# Study Guide: Designing a Two-Helix Binder for a SET-Domain Methyltransferase

The target is a SET domain-containing protein-lysine N-methyltransferase from the Parcubacteria group. The binder is a 65-residue miniprotein.

Target sequence: MKSFVYKNVRRKKGLAGDGLFAINDIRAGELVVDFSTGPGTYLPTPEADVLYEEGNDYMLQVDDDLFFAAADKHELEDADFINHSCEPNCGVRGSLQIVAMCDIKTGEEITFDYAMSESSDFQMQCRCGARTCRSIITGNDWKSPILQKRYSGYFSDYLQKKMVKDPRAS

Starting binder, the first template: MSLEEQALREYRDMAEAFAKGFEYLVREYAAAGDREAFREFLEDFPKDFPKALRRLVRKYRRKAQ

A model of the two together, with the target as the first chain:
Amino acid sequence: MKSFVYKNVRRKKGLAGDGLFAINDIRAGELVVDFSTGPGTYLPTPEADVLYEEGNDYMLQVDDDLFFAAADKHELEDADFINHSCEPNCGVRGSLQIVAMCDIKTGEEITFDYAMSESSDFQMQCRCGARTCRSIITGNDWKSPILQKRYSGYFSDYLQKKMVKDPRAS
Amino acid sequence: MSLEEQALREYRDMAEAFAKGFEYLVREYAAAGDREAFREFLEDFPKDFPKALRRLVRKYRRKAQ
């Protein structure tokens, strides 16, 4: 089993660790990563929390209490190295697909905003360097009206349902 | 760098990130004009710092063993 990574994308070593980078131009709308074809497993939040405490933060939230996680941080795929940015060029489609939100030029890093999928008890320092960097990334970020407008249509399905069902509860 | 110096630096970095994040997000909410969303943010944002601190403490407790 192997997660999909688009042919114009490669894992490269960066200053802050590995990331995914465009090695040729990518058009808006292209599927860039798909985790559903890969070796990840679905874990409820308590089990995902155990992995996180043990240093495995290679997981993607897919529902209020459910994560899709790499079971072994020592057997990671290239897809697992996609990074967060507060000014991303990709968004979430469905629960496990990453798609280009805009045209991406050769040399750009492939990124998405963790706000597009994360709603859990989560806190991460961010130094992405973007002008709009919010410095601390949390599981409440998806509730931001600015981000909801900016990333309209690019949130994980479960978050989009939460926004429609109870917009004032965000 | 010593373990103690690493812990102190990480704490300072975390505190700075929260201060910068609060300032940025308050300005975003002010620009958006959504008073209800701002009130909810004020209730949620302060809860994150103690959780991040607990995680930092557990990390350095493990490193100190």
């Amino acid at each position: 089993m192997k997660s999909f990574v688009y042919k114009n994308v490669r894992r490269k070593k960066g200053l802050a660790g590995d990331g995914l980078f465009a090695i040729n131009d990518i058009r808006a709308g292209e599927l860039v990563v798909d985790f559903s074809t890969g070796p990840g497993t679905y874990l409820p939040t308590p089990e995902a929390d155990v992995l996180y405490e043990e240093g495995n933060d290679y997981m993607l939230q897919v529902d209020d209490d459910l994560f899709f996680a790499a079971a072994d941080k020592h057997e990671l795929e290239d897809a697992d190295f996609i990074n967060h940015s507060c000014e991303p060029n990709c968004g979430v489609r469905g629960s496990l697909q990453i798609v280009a939100m805009c045209d991406i030029k050769t040399g750009e890093e492939i990124t998405f905003d963790y706000a597009m999928s994360e709603s859990s008890d989560f806190q991460m320092q961010c130094r992405c360097g973007a002008r709009t960097c919010r410095s601390i990334i949390t599981g409440n970020d998806w509730k931001s009206p600015i981000l909801q407008k900016r990333y309209s249509g690019y949130f994980s399905d479960y978050l989009q349902k939460k926004m429609v069902k109870d917009p004032r509860a965000s | 760098m010593s373990l103690e110096e690493q812990a102190l630096r990480e704490y300072r970095d975390m505190a700075e990130a929260f201060a910068k994040g609060f300032e940025y997000l308050v300005r975003e909410y002010a620009a958006a004009g959504d008073r209800e969303a701002f009130r909810e943010f004020l209730e949620d944002f302060p809860k994150d710092f103690p959780k991040a601190l607990r995680r930092l403490v557990r990390k350095y407790r493990r490193k100190a063993q």

The site poses a problem of mixed chemistry. Acidic target residues (E53, D121, D141) lie near basic ones (R127, R134, K143, R150), with greasy or flat patches between them (I136, P145, I146). A binder has to match charge with opposite charge and still cover the greasy parts. Two binder helices face this surface. In each step, substitutions are made on the template, which is the best design so far, and a better variant replaces it. All structures and binding effects here come from computation, not from measurement.

## Step 1: D13→E/Y24→K

Problem: Two substitutions fall on binder helix 1, D13→E and Y24→K. Where does the double variant land relative to the template?

Solution: Far below it, by prediction, so the template stays. In the template, binder D13 forms a salt bridge with target R127, while Y24 packs on target T132 and R134 and its side chain hydrogen-bonds to the backbone of T132. The variant has no reliable modelled placement, so its new contacts cannot be read. A plausible reason is that lysine brings positive charge toward R134 and gives up the aromatic ring, but the two substitutions are not separated here.

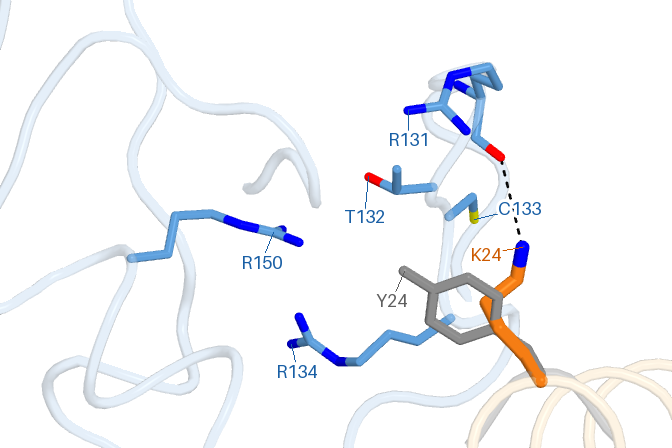
Close-up of Y24→K, with the old side chain gray, the new one orange and target residues R131, T132, C133, R134 and R150 blue. In every panel, a dashed line is a polar contact in that particular model; some don't hold up in repeat predictions, and the text doesn't count them.

## Step 2: R9→E/Y24→K

Problem: Y24→K is now paired with R9→E, also on binder helix 1. Is this variant better, worse, or the same as the template for binding the target?

Solution: Much worse, according to the prediction, and the template is kept. Binder R9 has no steady contact with the target, whereas Y24 has the packing and hydrogen bond described in step 1. Again the model finds no dependable pose. Since R9 touches little, the loss of the tyrosine is the likelier cause, though this pair alone cannot prove it.

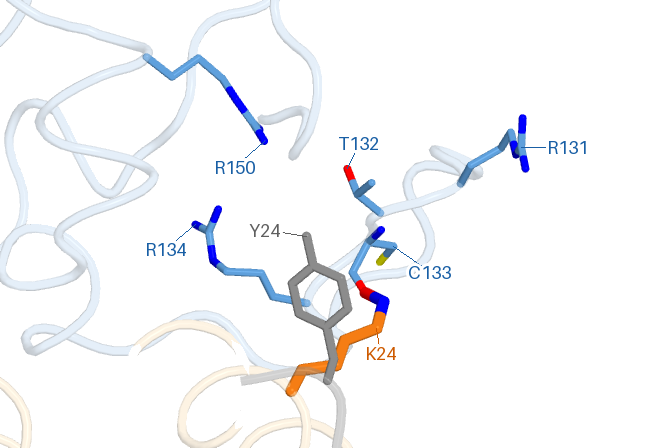
Close-up of Y24→K, with target residues R131, T132, C133, R134 and R150 drawn.

## Step 3: L25→Q/K51→S

Problem: One substitution is on each helix: L25→Q on helix 1 and K51→S on helix 2. Tell me whether the pair compromises binding.

Solution: It doesn't; binding is predicted to be stronger, and the variant becomes the new template. Binder residue 25 stays at the edge, with leucine grazing target R134 and glutamine grazing R134 and D141. At position 51, lysine's salt bridge with target D121 gives way to a hydrogen bond from serine to the same residue. The contacts do not explain the gain, because a charge pair is lost. Nor can the credit be split between the two.

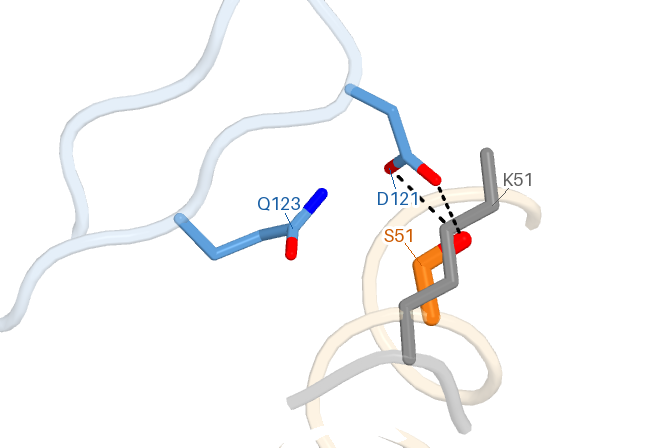
Close-up of K51→S, with target residues D121 and Q123 drawn.

## Step 4: Y29→L/D44→L

Problem: Leucine replaces a tyrosine on helix 1 (Y29→L) and an aspartate on helix 2 (D44→L). Does this reduce binding to the target?

Solution: Yes, the computed binding falls sharply, and the template stands. Binder Y29 packs on target P145. Binder D44 packs on target N140 and forms a salt bridge with K143. The variant's pose is too uncertain to show what replaces these contacts. Leucine carries no charge, so it cannot pair with K143, which probably contributes to the loss.

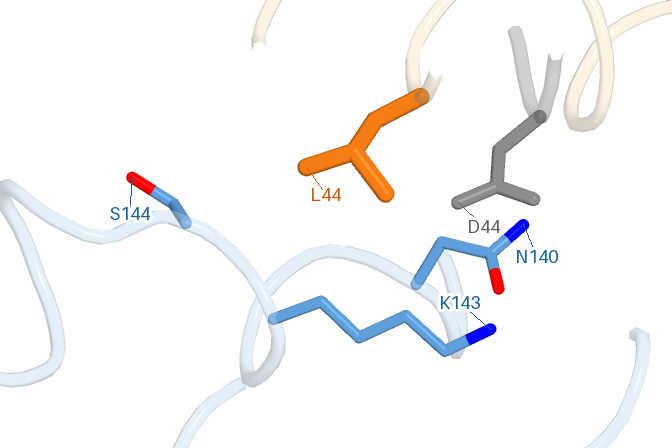
Close-up of D44→L, with target residues N140, K143 and S144 drawn.

## Step 5: G21→L/R58→V

Problem: G21→L adds a side chain to helix 1, and R58→V removes a charge from helix 2. Where does this variant land relative to the template?

Solution: Well below it in the prediction, so nothing is carried forward. Binder G21 lies lightly against target R134, S135 and I136, and binder R58 forms a salt bridge with target E53. No trustworthy arrangement of the variant emerges. Leucine may be too bulky for G21's place, but the lost charge at position 58 could matter just as much.

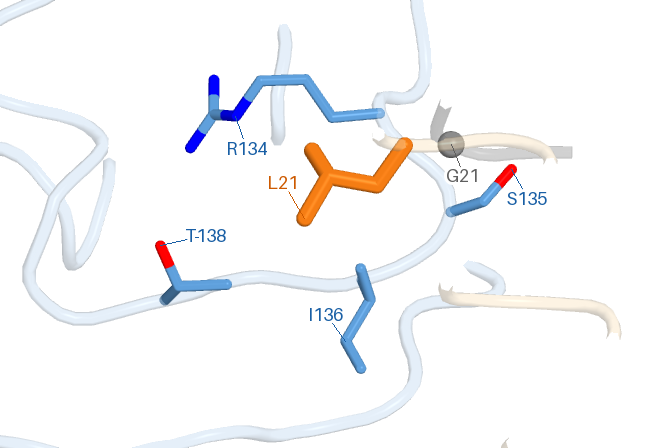
Close-up of G21→L, with target residues R134, S135, I136 and T138 drawn.

## Step 6: S51→E/R62→K

Problem: Both substitutions are on helix 2: S51→E, at a position already changed once, and R62→K, which keeps a positive charge. Is the variant better, worse, or the same as the template?

Solution: Far worse, as modelled, and the template is unchanged. Serine's hydrogen bond to target D121 is replaced by a glutamate pressed against that same acid. Binder R62, which packs on target E53 and pairs with its charge, becomes a lysine with no steady contact. Repulsion between two negative charges probably hurts at position 51, but the loss at position 62 may also count.

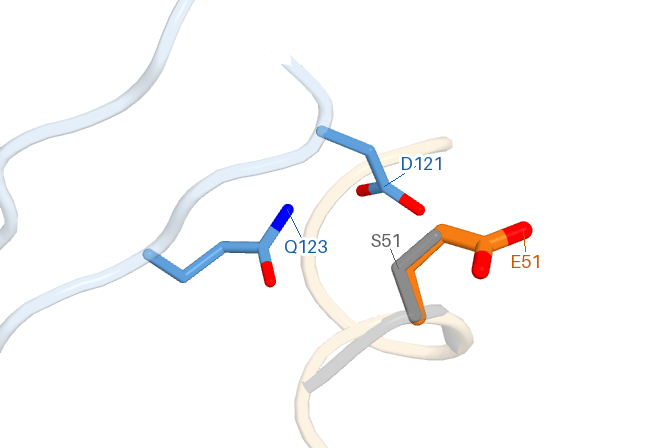
Close-up of S51→E, with target residues D121 and Q123 drawn.

## Step 7: D48→R/S51→E

Problem: Helix 2 takes D48→R and S51→E, which reverse one charge and add another. Tell me whether this compromises binding.

Solution: Yes, binding is predicted to be badly compromised, and the template remains. Binder D48 sits near the like charge of target D121, yet it hydrogen-bonds to target Q123 and N140 and packs on Q123 and T138. S51 hydrogen-bonds to D121. The model offers no dependable pose for the variant. Arginine might seem to suit D121 better, but it is much larger than aspartate and may not keep D48's polar contacts.

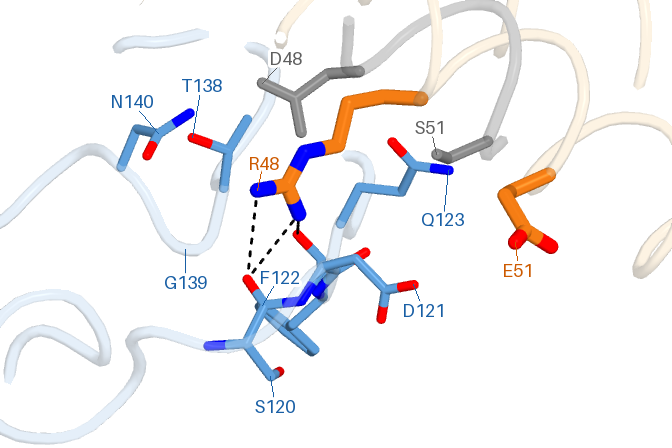
Close-up of D48→R and S51→E, with target residues S120, D121, F122, Q123, T138, G139 and N140 drawn.

## Step 8: E28→S/R55→E

Problem: E28→S removes a charge from helix 1, and R55→E reverses one on helix 2. Does the pair reduce binding to the target?

Solution: Yes, it is predicted to bind less well, so the template is kept. Binder S28 does gain contacts, with hydrogen bonds to target S144 and the backbone of I146, where E28 only grazes I146. Binder R55 loses more: its packing on target Y52, its salt bridge with E53 and its hydrogen bond to the backbone of D121. Glutamate is left brushing Q123. Negative charge is a likely misfit beside E53 and D121.

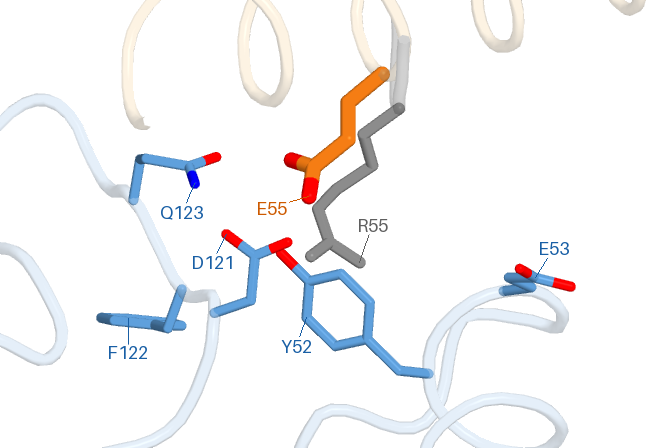
Close-up of R55→E, with target residues Y52, E53, D121, F122 and Q123 drawn.

## Step 9: G21→M/E28→V

Problem: Helix 1 takes two greasy side chains, G21→M and E28→V. Where does the variant land relative to the template?

Solution: Far below it, on the computed ranking, and the template holds. Binder G21 lightly touches target R134, S135 and I136, while E28 skims I146. The variant has no pose that can be trusted. Added bulk at position 21 is again a possible reason, with the change at position 28 not ruled out.

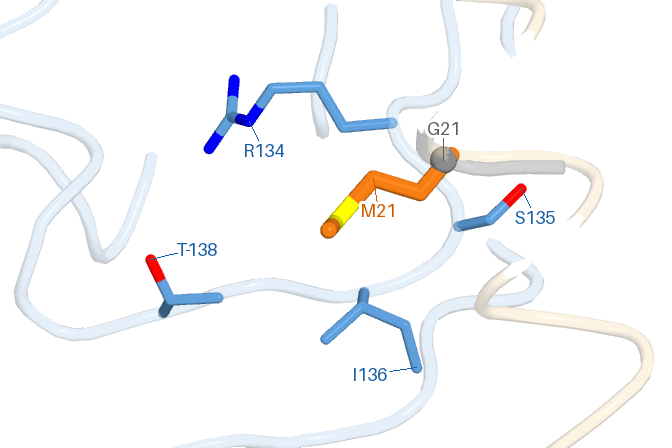
Close-up of G21→M, with target residues R134, S135, I136 and T138 drawn.

## Step 10: A32→H/A52→L

Problem: Two small alanines grow larger, A32→H on helix 1 and A52→L on helix 2. Is this variant better, worse, or the same as the template for binding?

Solution: Worse, by prediction, and it is not carried forward. Binder H32 packs on target P145 and I146, and L52 packs on Q123 and I136, so both gain surface. Elsewhere, though, binder F18 loses its packing on Q123, F45 loses I136, and S51 loses its hydrogen bond to D121. The larger side chains may win their contacts at their neighbours' expense.

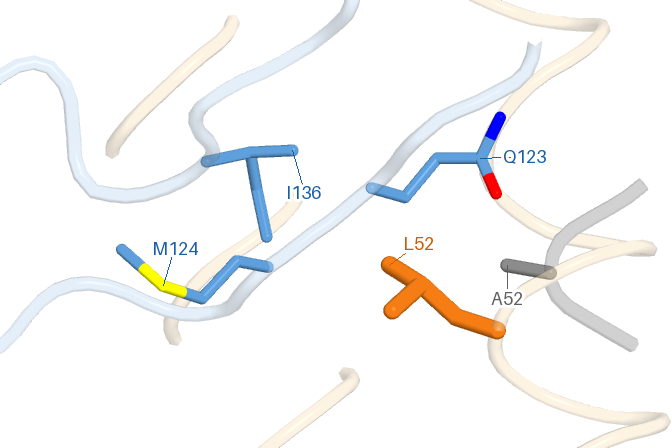
Close-up of A52→L, with target residues Q123, M124 and I136 drawn.

## Step 11: D48→G/R55→F

Problem: Helix 2 loses two charged side chains through D48→G and R55→F. Tell me whether binding is compromised.

Solution: Yes, severely, in the model's estimate, and the template stays. Binder D48 supplies hydrogen bonds to target Q123 and N140, and R55 supplies the salt bridge with E53. Neither glycine nor phenylalanine has a charged group to take over, which probably matters. The variant's own contacts are too uncertain to describe.

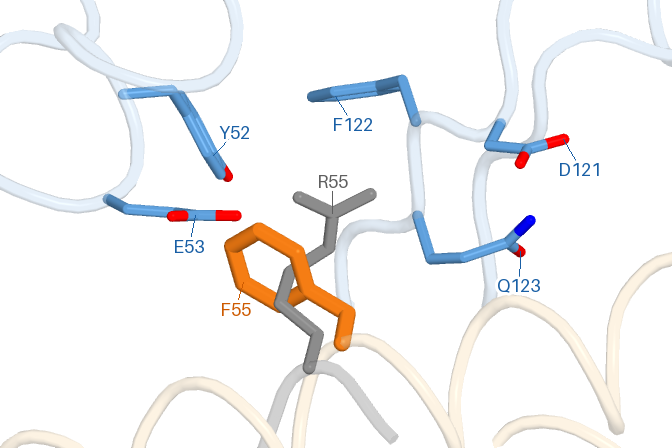
Close-up of R55→F, with target residues Y52, E53, D121, F122 and Q123 drawn.

## Step 12: G21→A/R55→Y

Problem: G21→A is the smallest possible enlargement on helix 1, and R55→Y puts a polar ring on helix 2. Does the pair reduce binding to the target?

Solution: Yes, the expected reduction is large, and the template is retained. Binder G21 lies close to target R134, S135 and I136, and R55 pairs with E53. The modelled complex is not dependable. Tyrosine lacks arginine's positive charge, a likely handicap beside E53, but alanine's share of the loss is unknown.

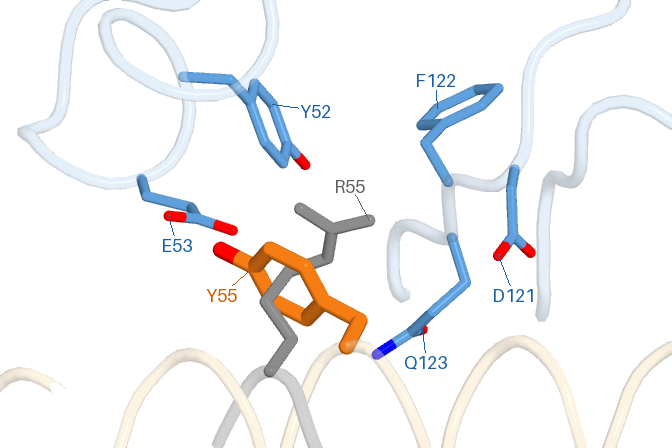
Close-up of R55→Y, with target residues Y52, E53, D121, F122 and Q123 drawn.

## Step 13: D44→E/R58→K

Problem: Both substitutions on helix 2 conserve charge: D44→E and R58→K. Where does the variant land relative to the template?

Solution: Far below it, the prediction says, so the template is unchanged. Binder E44 keeps the salt bridge with target K143 but loses aspartate's packing on N140. Binder K58 keeps its salt bridge with target E53 and packs on it as well. With both charge pairs intact, the contacts do not account for so large a drop.

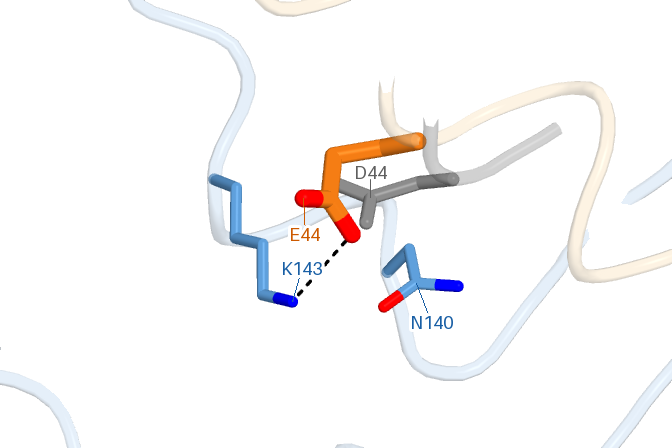
Close-up of D44→E, with target residues N140 and K143 drawn.

## Step 14: Y24→M/S51→H

Problem: Y24→M swaps an aromatic side chain for a flexible greasy one on helix 1, and S51→H adds a ring on helix 2. Is the variant better, worse, or the same as the template?

Solution: Worse, as computed, and the template is kept. Binder M24 still packs on target T132 and R134, and H51 still hydrogen-bonds to D121 while also packing on it. Binder F18 loses its packing on Q123. Methionine lacks tyrosine's aromatic ring, which may be part of the cost, but the listed contacts explain little.

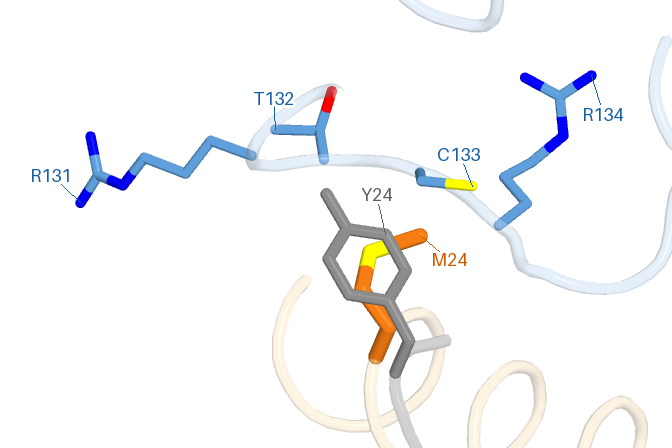
Close-up of Y24→M, with target residues R131, T132, C133 and R134 drawn.

## Step 15: G21→Q/R55→N

Problem: Polar side chains enter both helices through G21→Q and R55→N. Tell me whether this compromises binding.

Solution: Yes, the model predicts a heavy loss, and the template stands. Binder G21 sits against target R134, S135 and I136, and R55 pairs with E53. No reliable pose is found. Asparagine is polar but uncharged, so it cannot replace arginine's salt bridge; glutamine's bulk at position 21 may add to the problem.

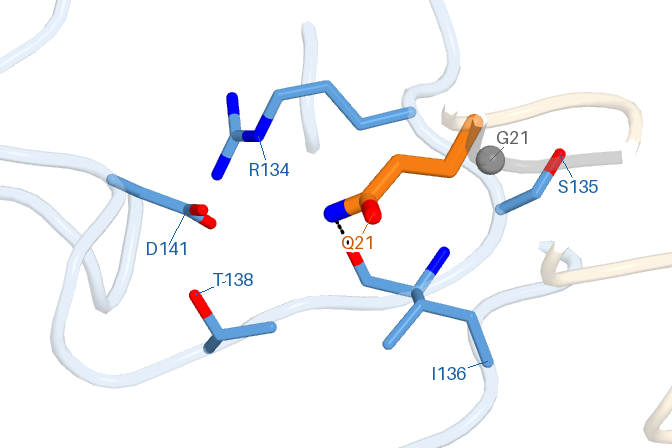
Close-up of G21→Q, with target residues R134, S135, I136, T138 and D141 drawn.

## Step 16: E28→F/S51→L

Problem: Two polar side chains turn greasy, E28→F on helix 1 and S51→L on helix 2. Does this reduce binding to the target?

Solution: Yes, by a wide margin in the prediction, and the template remains. Binder E28 only grazes target I146, while S51 hydrogen-bonds to D121. The variant's placement is unreliable. Leucine cannot form that hydrogen bond with its side chain, a probable disadvantage beside an acid, though phenylalanine's effect is not isolated.

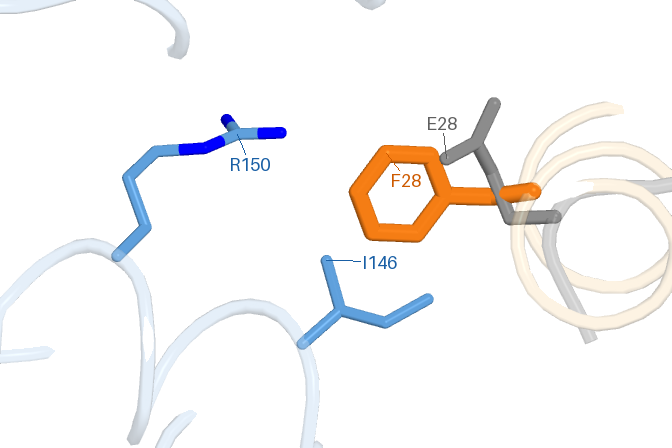
Close-up of E28→F, with target residues I146 and R150 drawn.

## Step 17: E28→W/Y29→N

Problem: Neighbours on helix 1 change together: E28→W brings in a large ring and Y29→N removes one. Where does the variant land relative to the template?

Solution: Below it, by prediction, so the template is kept. Binder W28 packs on target T132 and I146, more than E28 manages. Binder N29, however, has no steady contact, where Y29 packs on P145. Losing an aromatic face against proline may outweigh the tryptophan's gain.

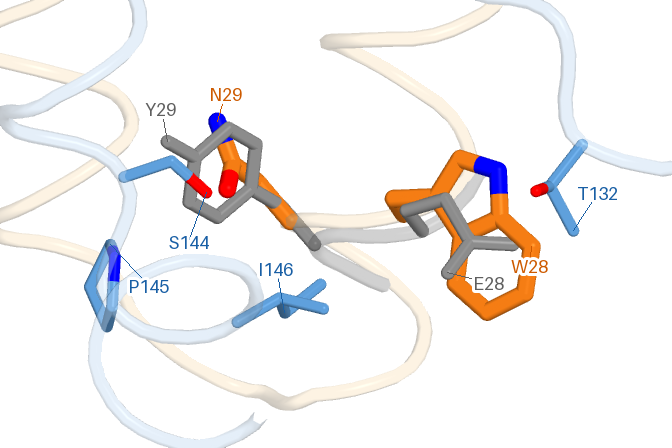
Close-up of E28→W and Y29→N, with target residues T132, S144, P145 and I146 drawn.

## Step 18: A17→E/D48→R

Problem: A17→E places a charge on helix 1, and D48→R reverses one on helix 2. Is the variant better, worse, or the same as the template for binding the target?

Solution: Far worse, on the modelled evidence, and the template is unchanged. Binder A17 packs on target Q125 and I136, and D48 makes its polar contacts with Q123 and N140. The variant yields no dependable pose. A charged glutamate is a poor match for greasy I136, and this may add to whatever D48→R costs.

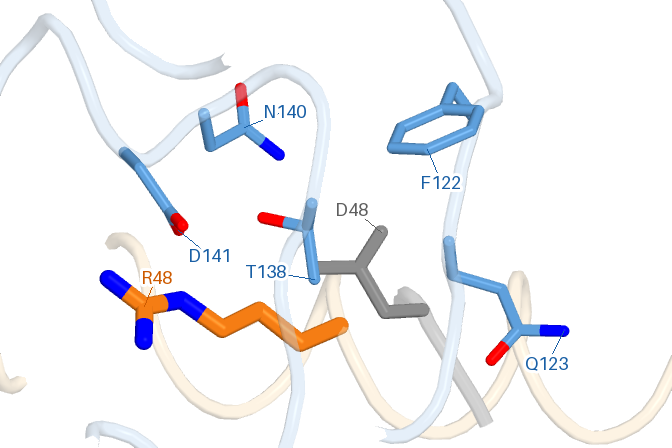
Close-up of D48→R, with target residues F122, Q123, T138, N140 and D141 drawn.

## Step 19: D13→E/P50→V

Problem: D13→E returns on helix 1, now with P50→V on helix 2. Tell me whether the pair compromises binding.

Solution: No; binding is predicted to improve, and the variant becomes the template. Binder D13's salt bridge with target R127 weakens to a light touch from E13 on Q125 and R127. Position 50 has no steady target contact with either residue, while binder D48 gains a hydrogen bond to T138. The direct contacts do not explain the gain. Valine may simply suit a helix better than proline does.

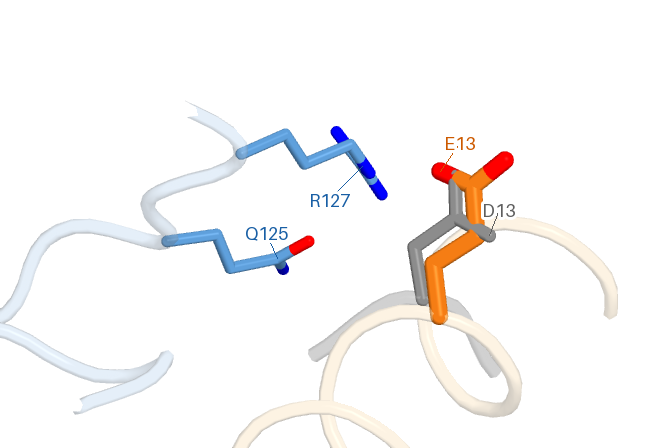
Close-up of D13→E, with target residues Q125 and R127 drawn.

## The best design

The overall best is the step 19 variant, which carries D13→E, L25→Q, P50→V and K51→S. It is predicted to bind far better than the starting design.

Final binder sequence: MSLEEQALREYREMAEAFAKGFEYQVREYAAAGDREAFREFLEDFPKDFVSALRRLVRKYRRKAQ

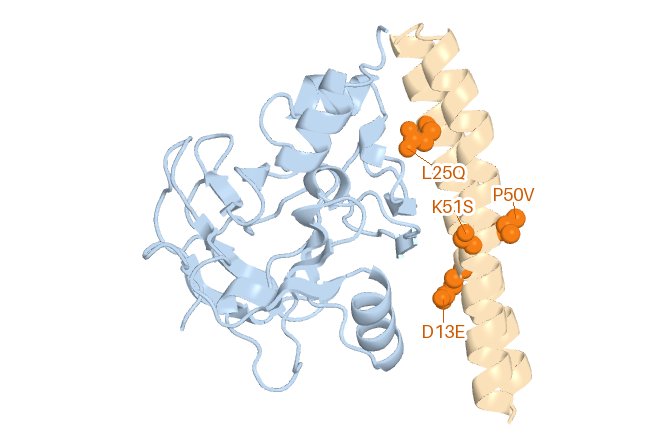
The whole final complex, with the target pale blue, the binder pale orange and the side chains that differ from the start as orange spheres.

## What this target wants from a binder

The predictions favor an aromatic side chain at binder position 24, against target T132 and R134: lysine ranks far worse in two pairings, and methionine worse in one. Tyrosine at 29 covers P145, and both replacements tried there do worse, always with a partner. Small residues suit positions 17, 32 and 52, where each larger side chain tried comes in a losing pair. Glycine looks best at 21, since leucine, methionine, alanine and glutamine all appear in far worse variants, though never alone.

Charge needs equal care. Arginine at 55 and 62 answers target E53, and arginine at 55 also reaches D121. Acids at 40 and 44 pair with K143, and even glutamate at 44 appears in a far worse pair. Aspartate at 48 is worth keeping for its polar contacts with Q123, T138 and N140, despite the nearby D121. At 51, small, polar serine is favored beside D121; glutamate there ranks far worse in both its pairings.

The main things to avoid are negative charge beside E53 or D121, bulk at position 21, and the assumption that more contact means better binding: several variants gain contacts and still rank lower. Because every step changes two residues, these lessons are leads to test one substitution at a time.